# Fitting a nanobody to a Psychromonas peptide ABC transporter ATP-binding protein

How does a binder grip a surface where charged groups lie among hydrophobic side chains? Covering nonpolar atoms is favorable, but polar groups stripped of water need new partners. That is the problem posed by this site on the Psychromonas peptide ABC transporter ATP-binding protein.

Target sequence: MQNLLNITNLAKEYRRSNGLFRSQLQDAYRNINFSLDKGKTLSIIGESGSGKSTLVQTIAGLRTQTHGEIYLHGKALSNVSLQERCKSIRMLFHAPSNSLNPKATIGRILTAPLELNSNFTAIEREVQIKKTLNLVGLLPDYLAFYPNMLSSVQQHQVALARAMILEPDIIIADEILAGLDISLRFKLVNLLLNIQEEKQVSYIMVAHNMSLVRHVSDNLIVMHQGNIVENDTTENVYNSPKSNKTKHLLQSHQPDYRK

Starting nanobody: QWQLVESGGGLVQAGGSLRLSCTASGFISSFKIVGWYRQTAGNEREWVAFIARIDVTSYADSVKGRFTISRDNAKNTVYLQMNSLKPEDTAVYYCAAKLGGSLRFTEGQIDYWGQGTPVTVSS

Predicted starting complex, target first:
């Protein structure tokens, strides 16, 4: 089976001040190896400082690795322009509605990526925009609205539409469900799953809610201090965790555990 | 490894029709863009038409209204229906596909090319 994404020996060092006029190299992550198939969801979990955010930012092209390589469709991303790479892998940050330009209509927000990154005519862009709105569950009437005229859920739907408008291979979702109540969170999760079924987009999710992780994820990576300590199917990690850190994480965040 | 195989080329009189086929060895739906280029003797290759993954189509001005591109995912095939053919449509037609990146169909961003199928339109 051909992997969509393959990561080999990835490592990232950064320089940290260690006193007056001194610095030292520290690892954000090291020895990272994993793959992701088309139409699958990989979740990455771990404590703050484990390297997971830096890792997903590297995959998105926001950071440059120190060693190793990232392959997409079998091509090394070091051989692909950043402009083309960033259209294949799109990232949604925490509170993704905050990334919407409040001075632009929804129609303008969705048109701009197509003007910059396609040879579509105006009519072809309109078709793409309408199909993408339908995919995320928004009516075309919203094209004339500004972001502040929309609910929080609708603003998330717009952010997702903007991510999808260029038909990426991978969406990286970094804590995008944080701050939503539980009913809205499940509504958005179901939308993400429906989009994946229809478009076969792959997700990389950085998340803390363990019941959500088990529900949506095909594969699970657990990171600790810059290393992978679990890399298996979500069910294998839940049923047969190898690391004590994983066991503690899973016990603290048991699925369906009442709060 | 992907392979693209064209068929349906040949000799036709001006005003006639041909349908070109491009069949992929894997799933044609995996390509972000599939389309056609053509090359006349002594000239650079030029794009003809393409179809994006969501089925948005685009055509070069020289063929608009005469050519139609379509995709059949079940058959792993993209078709170019060429109607009202003119002698200037005489070329080798190449299937071209792009796996990822932007929604631009530019020669330098094509990942896979077919071997080409010649089309001759006689006057």
């Amino acid at each position: 089976m051909q992997n969509l994404l393959n990561i080999t020996n990835l490592a990232k060092e950064y320089r940290r001040s260690n006193g007056l006029f001194r610095s030292q190299l520290q690892d954000a992550y090291r020895n990272i190896n994993f793959s992701l198939d088309k139409g699958k969801t990989l979740s990455i979990i771990g404590e703050s400082g484990s390297g997971k955010s830096t890792l997903v930012q590297t995959i998105a092209g926001l950071r440059t690795q120190t060693h190793g390589e990232i392959y997409l469709h079998g091509k090394a991303l070091s051989n692909v322009s950043l402009q083309e790479r960033c259209k294949s892998i799109r990232m949604l940050f925490h509170a993704p509605s905050n990334s919407l330009n409040p001075k632009a209509t929804i129609g303008r927000i969705l048109t701009a990526p197509l003007e910059l990154n396609s040879n579509f005519t105006a009519i072809e862009r309109e078709v793409q925009i309408k199909k993408t709105l339908n995919l995320v569950g928004l009516l075309p009437d919203y094209l004339a609205f500004y972001p502040n005229m929309l609910s929080s859920v609708q603003q998330h739907q717009v952010a997702l539409a903007r991510a999808m408008i260029l038909e990426p291979d991978i969406i990286i979702a970094d804590e995008i469900l944080a701050g939503l109540d539980i009913s809205l969170r499940f509504k958005l999760v179901n939308l993400l799953l429906n989009i994946q079924e229809e478009k076969q987009v792959s997700y990389i999710m950085v998340a803390h809610n363990m019941s959500l992780v088990r529900h949506v994820s095909d594969n699970l990576i657990v990171m600790h201090q810059g290393n992978i300590v679990e890399n298996d199917t979500t069910e294998n990690v839940y049923n047969s965790p190898k690391s004590n850190k994983t066991k503690h994480l899973l016990q603290s965040h048991q699925p369906d555990y009442r709060k | 490894q992907w392979q693209l195989v064209e068929s349906g080329g040949g000799l036709v009189q001006a005003g006639g029709s041909l349908r070109l086929s491009c069949t992929a060895s894997g799933f044609i739906s995996s390509f972000k863009i599939v389309g056609w280029y053509r090359q006349t003797a002594g000239n650079e290759r030029e794009w003809v038409a393409f179809i994006a993954r969501i089925d948005v189509t685009s055509y070069a001005d020289s063929v608009k209204g005469r050519f139609t591109i379509s995709r059949d995912n079940a058959k792993n095939t993209v078709y170019l229906q060429m109607n009202s053919l003119k002698p200037e449509d005489t070329a080798v037609y190449y299937c071209a596909a792009k796996l990822g990146g932007s929604l631009r169909f530019t020669e330098g961003q094509i990942d896979y090319w077919g071997q080409g199928t010649p089309v001759t339109v006689s006057s």

All structures and binding effects here, however plausible, are computed rather than measured. Numbering is sequential along each chain and follows no antibody scheme. Every mutation is in the nanobody, and each variant is built on and compared with the incumbent, the best design so far.

## p.Ile54Tyr

Problem: In CDR2, Ile54 lies against target Lys131, Glu167 and Lys199, its backbone hydrogen-bonded to Lys131. What does tyrosine do here?

Solution: Predicted affinity is much higher, and this variant becomes the incumbent. Tyr54 trades packing on target Lys131 for Met164 and adds a backbone hydrogen bond to Glu167. The ring probably fills this patch better.

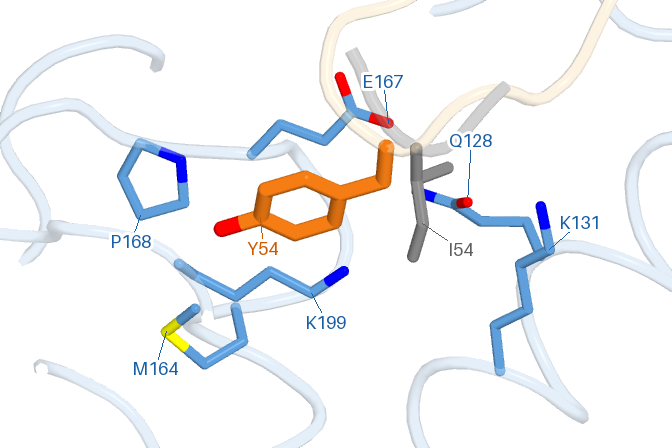
p.Ile54Tyr, with the old side chain gray, the new one orange and target residues, including Met164 and Glu167, blue. Each close-up shows one of several predicted models, with close polar atoms joined by dashes; only those that persist from model to model count as bonds in the text.

## p.Tyr54Trp

Problem: Tyr54 rests on target Met164, Glu167 and Lys199. Does a larger ring change anything?

Solution: The mutation is predicted to be harmless but no better, so tyrosine stays. Trp54 reaches target Leu135 but loses the backbone bond to Lys131, and these changes may cancel.

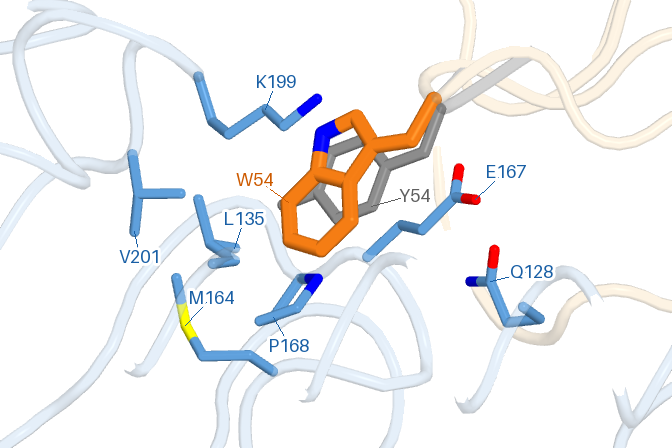
p.Tyr54Trp beside target Leu135, Met164 and Lys199.

## p.Ala52Ser

Problem: Ala52 in CDR2 only grazes target Phe120 and Glu167. What follows from adding a hydroxyl?

Solution: Predicted affinity is essentially unchanged, and alanine stays. Ser52 hydrogen-bonds to target Glu167, while binder Val56 loses its packing on target Glu124. The new bond may merely repay the cost of displacing water.

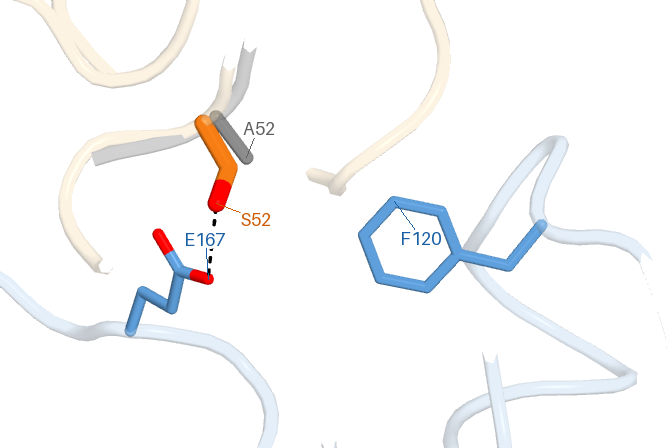
p.Ala52Ser with target Phe120 and Glu167.

## p.Arg53Lys and p.Gly101Arg

Problem: Arg53 in CDR2 hydrogen-bonds to target Glu167 and forms a salt bridge with Asp169. In CDR3, the Gly101 backbone bonds to target Ser88. How do lysine and arginine fare?

Solution: The variant is predicted to bind far more weakly and is dropped. No reliable pose emerges to explain why. Lysine may miss arginine's hydrogen bonds, or position 101 may lack room for a side chain.

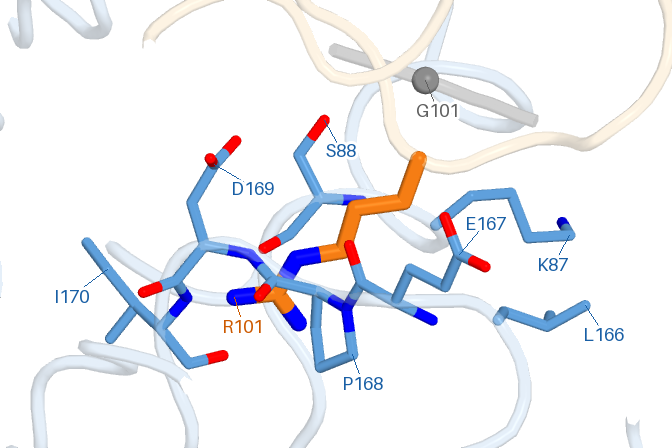
p.Gly101Arg overlaid on the incumbent's pose, near target Ser88 and Asp169.

## p.Ser30Lys and p.Gly100Pro

Problem: Ser30 in CDR1 brushes target Lys38, and Gly100 in CDR3 skims target Glu84, Ser88 and Asp169. What happens with lysine and proline?

Solution: The modelled interface deteriorates sharply, and the incumbent stands. The binder cannot be placed with confidence, so charge repulsion at 30 and a proline-distorted loop are only possibilities.

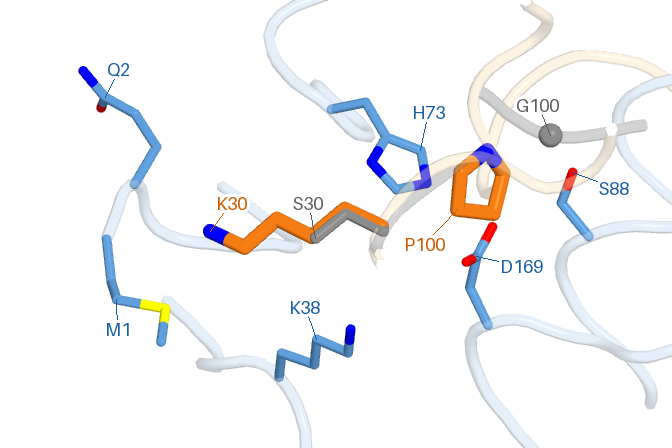
p.Ser30Lys and p.Gly100Pro overlaid on the incumbent's pose, near target Lys38, Ser88 and Asp169.

## p.Ser29Gln and p.Tyr54Val

Problem: Ser29 in CDR1 scarcely meets target Lys38, while Tyr54 covers target Met164, Glu167 and Lys199. What do glutamine and valine bring?

Solution: The pair is predicted to be very harmful and is discarded. Gln29 finds no lasting partner, and Val54 touches target Gln128 but misses Met164 and Lys199. Binder Arg53 also loses some contact with target Glu167. Removing the ring is the likelier cause, though it is not tested alone.

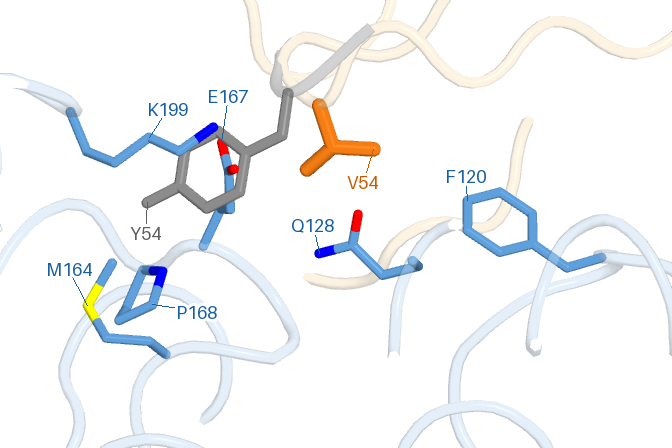
p.Tyr54Val among target Gln128, Met164, Glu167 and Lys199.

## p.Lys32Leu and p.Gly101Gln

Problem: Lys32 in CDR1 hydrogen-bonds to the backbone of target Leu166 and Glu167, and the Gly101 backbone to target Ser88. How do leucine and glutamine compare?

Solution: Predicted affinity is much lower, so neither is kept. The pose is uncertain, but leucine's side chain cannot donate hydrogen bonds, and glutamine may crowd the loop.

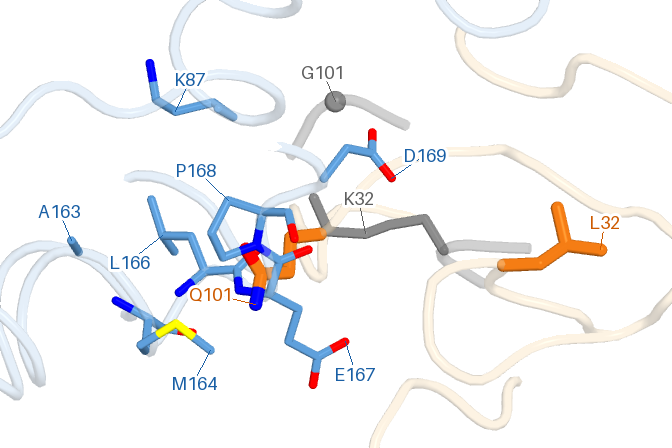
p.Lys32Leu and p.Gly101Gln overlaid on the incumbent's pose, near target Lys87, Leu166 and Glu167.

## p.Gly100Ile and p.Leu103Ile

Problem: Gly100 makes little contact. Leu103, also in CDR3, pairs its backbone with target Asn117 and Asn119 and nestles against Ser118, Phe120, Leu166 and Glu167. What if both become isoleucine?

Solution: The variant is predicted to bind more tightly and becomes the incumbent. Ile103 keeps leucine's partners, while Ile100 settles against target Leu72, Lys75 and Val80. That added nonpolar contact plausibly explains the gain, although the mutations are not separated.

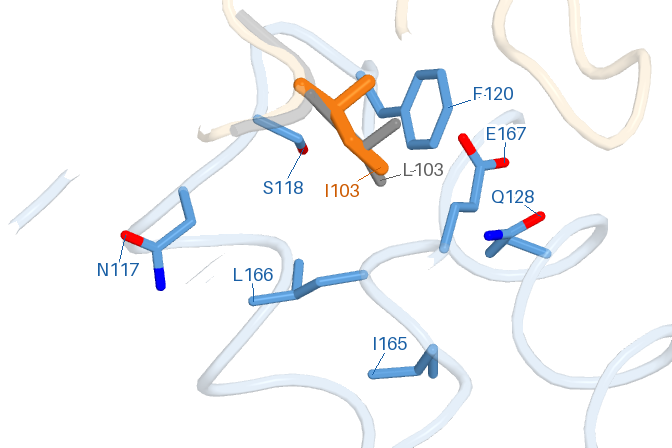
p.Leu103Ile with target Asn117, Phe120 and Leu166.

## p.Phe50Gln, p.Ile103Arg and p.Phe105Ser

Problem: Phe50 in CDR2 and Ile103 both touch target Phe120, and the backbone of Phe105 in CDR3 bonds to target Asn119. What is the effect of making all three polar?

Solution: Together they are predicted to be very harmful, and the incumbent remains. No dependable pose results. Losing the hydrophobic cover around target Phe120 is a reasonable guess at the cause.

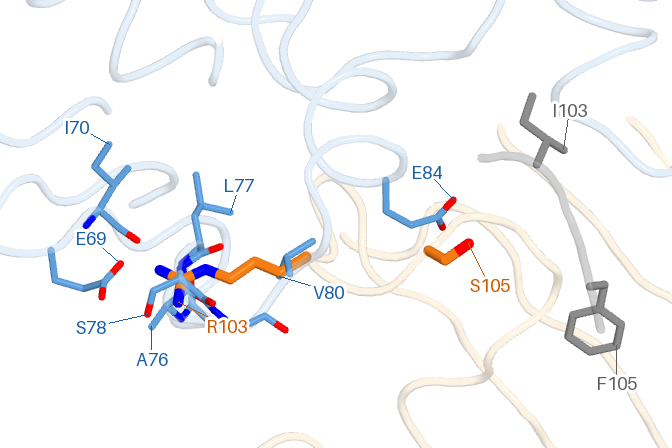
p.Ile103Arg and p.Phe105Ser overlaid on the incumbent's pose, with target Lys75, Leu77, Val80 and Glu84.

## p.Lys98Arg and p.Arg104Leu

Problem: In CDR3, Lys98 forms a salt bridge with target Glu84. Arg104 bonds to the target's Leu116 backbone and lies along Asn117 to Asn119. What do arginine and leucine change?

Solution: Predicted affinity holds about level, and neither is adopted. Arg98 preserves the salt bridge. Leu104 loses the hydrogen bond but still touches target Asn117 and Ser118, suggesting that charge at 104 is dispensable.

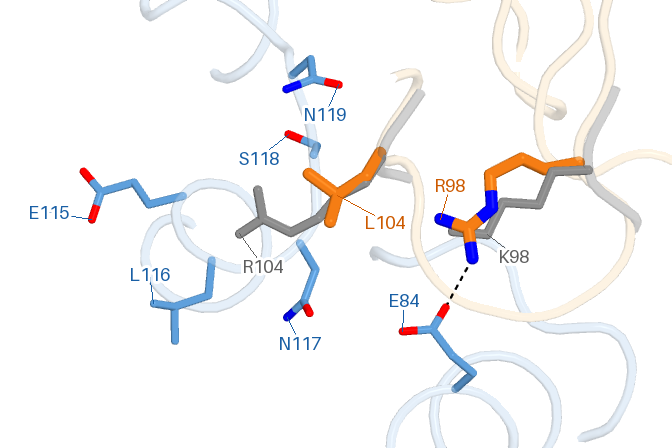
p.Lys98Arg and p.Arg104Leu near target Glu84, Leu116 and Asn117.

## p.Ala52Phe, p.Asp55Glu and p.Ile100Glu

Problem: Ala52 now touches target Phe120, Asp55 in CDR2 just reaches target Lys131, and Ile100 covers target Leu72, Lys75 and Val80. How do a phenylalanine and two glutamates fare?

Solution: The variant is predicted to bind much more weakly and is set aside. Without a trustworthy pose, the cause stays open. Glu100 would bring charge to a largely nonpolar patch, and Phe52 may be too bulky.

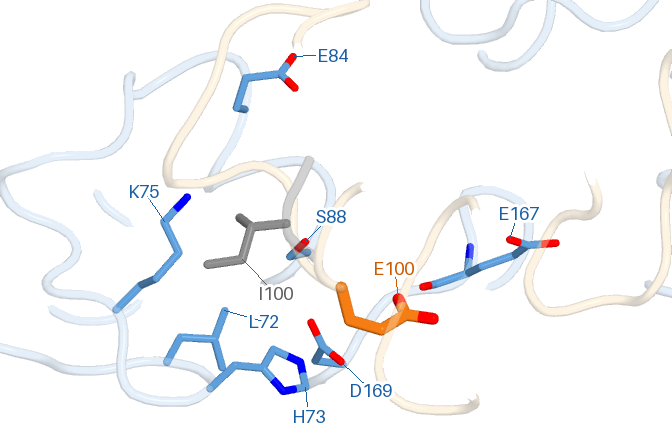
p.Ile100Glu overlaid on the incumbent's pose, near target Leu72, Lys75 and Glu84.

## p.Ala52Asn, p.Tyr54Trp and p.Arg104Lys

Problem: Ala52 meets target Phe120, Tyr54 covers the patch around target Met164, and Arg104 bonds to target Leu116. What happens with asparagine, tryptophan and lysine?

Solution: The modelled interface improves, and all three carry forward. Asn52 hydrogen-bonds to target Gln128 and Glu167. Trp54 extends its packing to target Gln128, Lys131, Thr132 and Leu135, while Lys104 keeps the bond to target Leu116. Tryptophan alone made no difference earlier, so it may depend on its neighbors, and no single mutation earns the credit.

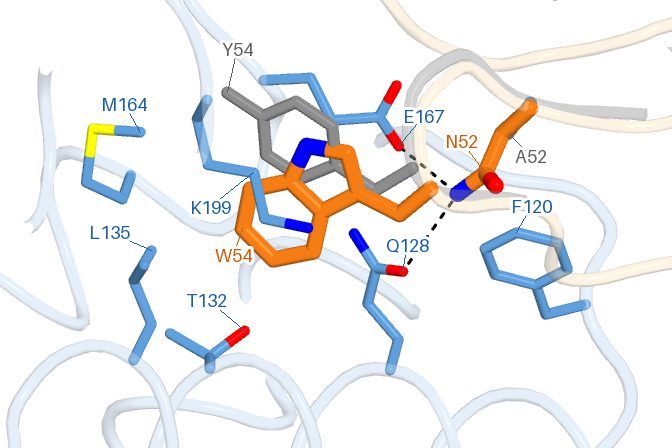
p.Ala52Asn and p.Tyr54Trp among target Gln128, Leu135, Met164 and Glu167.

## p.Ser102Tyr

Problem: Ser102 in CDR3 touches target Asn117, and its backbone bonds to target Glu84. What does an aromatic side chain do here?

Solution: Predicted affinity is far lower, so serine stays. Tyr102 gives up both partners, instead hydrogen-bonding to target Gln128 and Glu167 and pressing on Lys87, Ser118 and Leu166. Binder Phe50 and Asn52 each lose some packing, suggesting that the ring displaces its neighbors.

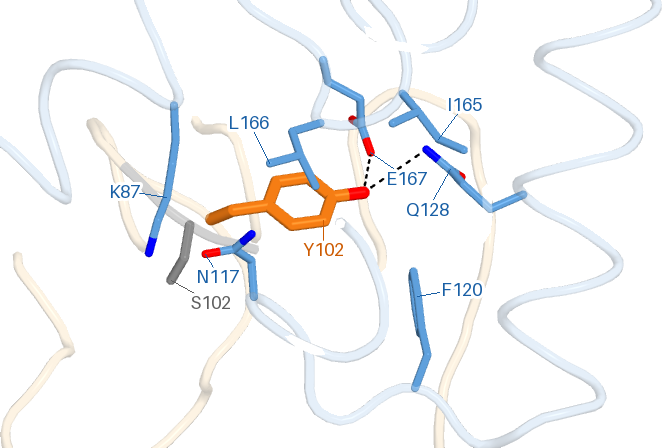
p.Ser102Tyr with target Lys87, Asn117, Gln128 and Glu167.

## p.Ile100Asn

Problem: Ile100 sits on target Leu72, Lys75 and Val80. How does a polar residue of similar size compare?

Solution: The modelled interface deteriorates greatly, and isoleucine is retained. Asn100 makes only glancing contact. This single change supports the inference that nonpolar packing matters here.

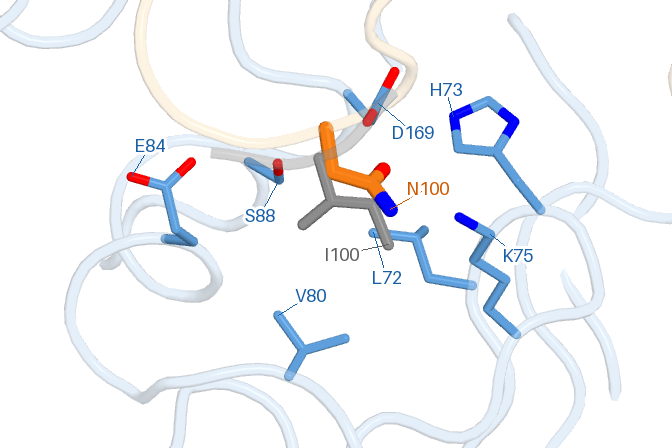
p.Ile100Asn beside target Leu72, Lys75 and Val80.

## What the target wants

The best design carries p.Ala52Asn, p.Ile54Trp, p.Gly100Ile, p.Leu103Ile and p.Arg104Lys, and is predicted to bind far more tightly than the start.

Final nanobody: QWQLVESGGGLVQAGGSLRLSCTASGFISSFKIVGWYRQTAGNEREWVAFINRWDVTSYADSVKGRFTISRDNAKNTVYLQMNSLKPEDTAVYYCAAKLIGSIKFTEGQIDYWGQGTPVTVSS

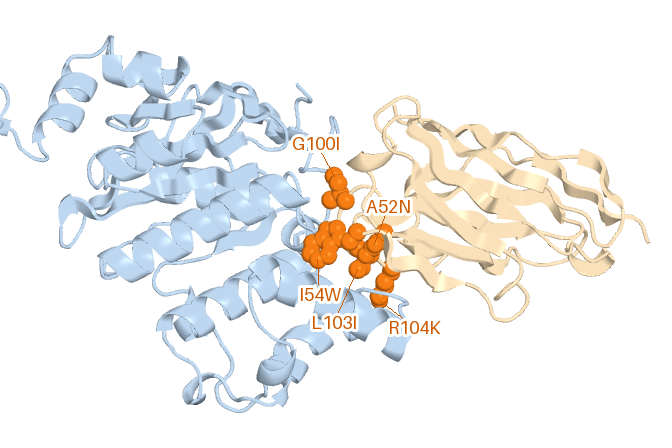
The final complex, with the target pale blue, the binder pale orange and side chains that differ from the start as orange spheres.

In CDR2, the predictions favor a large aromatic at 54 against target Met164 and Lys199, with tryptophan doing best in a design that also has Asn52. In CDR3, they favor isoleucine at 100 against target Leu72 and Val80, a small residue at 102, and an aliphatic one at 103, which joins binder Phe50 on target Phe120.

Around these contacts, the favored designs keep binder Lys32 bonded to the target backbone, Arg53 paired with target Asp169, and a positive charge at 98 facing target Glu84. Position 104 appears tolerant.

The predictions argue against polar side chains at 100 and a bulky ring at 102. Less certainly, because the mutations come in groups, they also disfavor proline at 100, replacing Gly101, shrinking 54, and making 50 or 103 polar.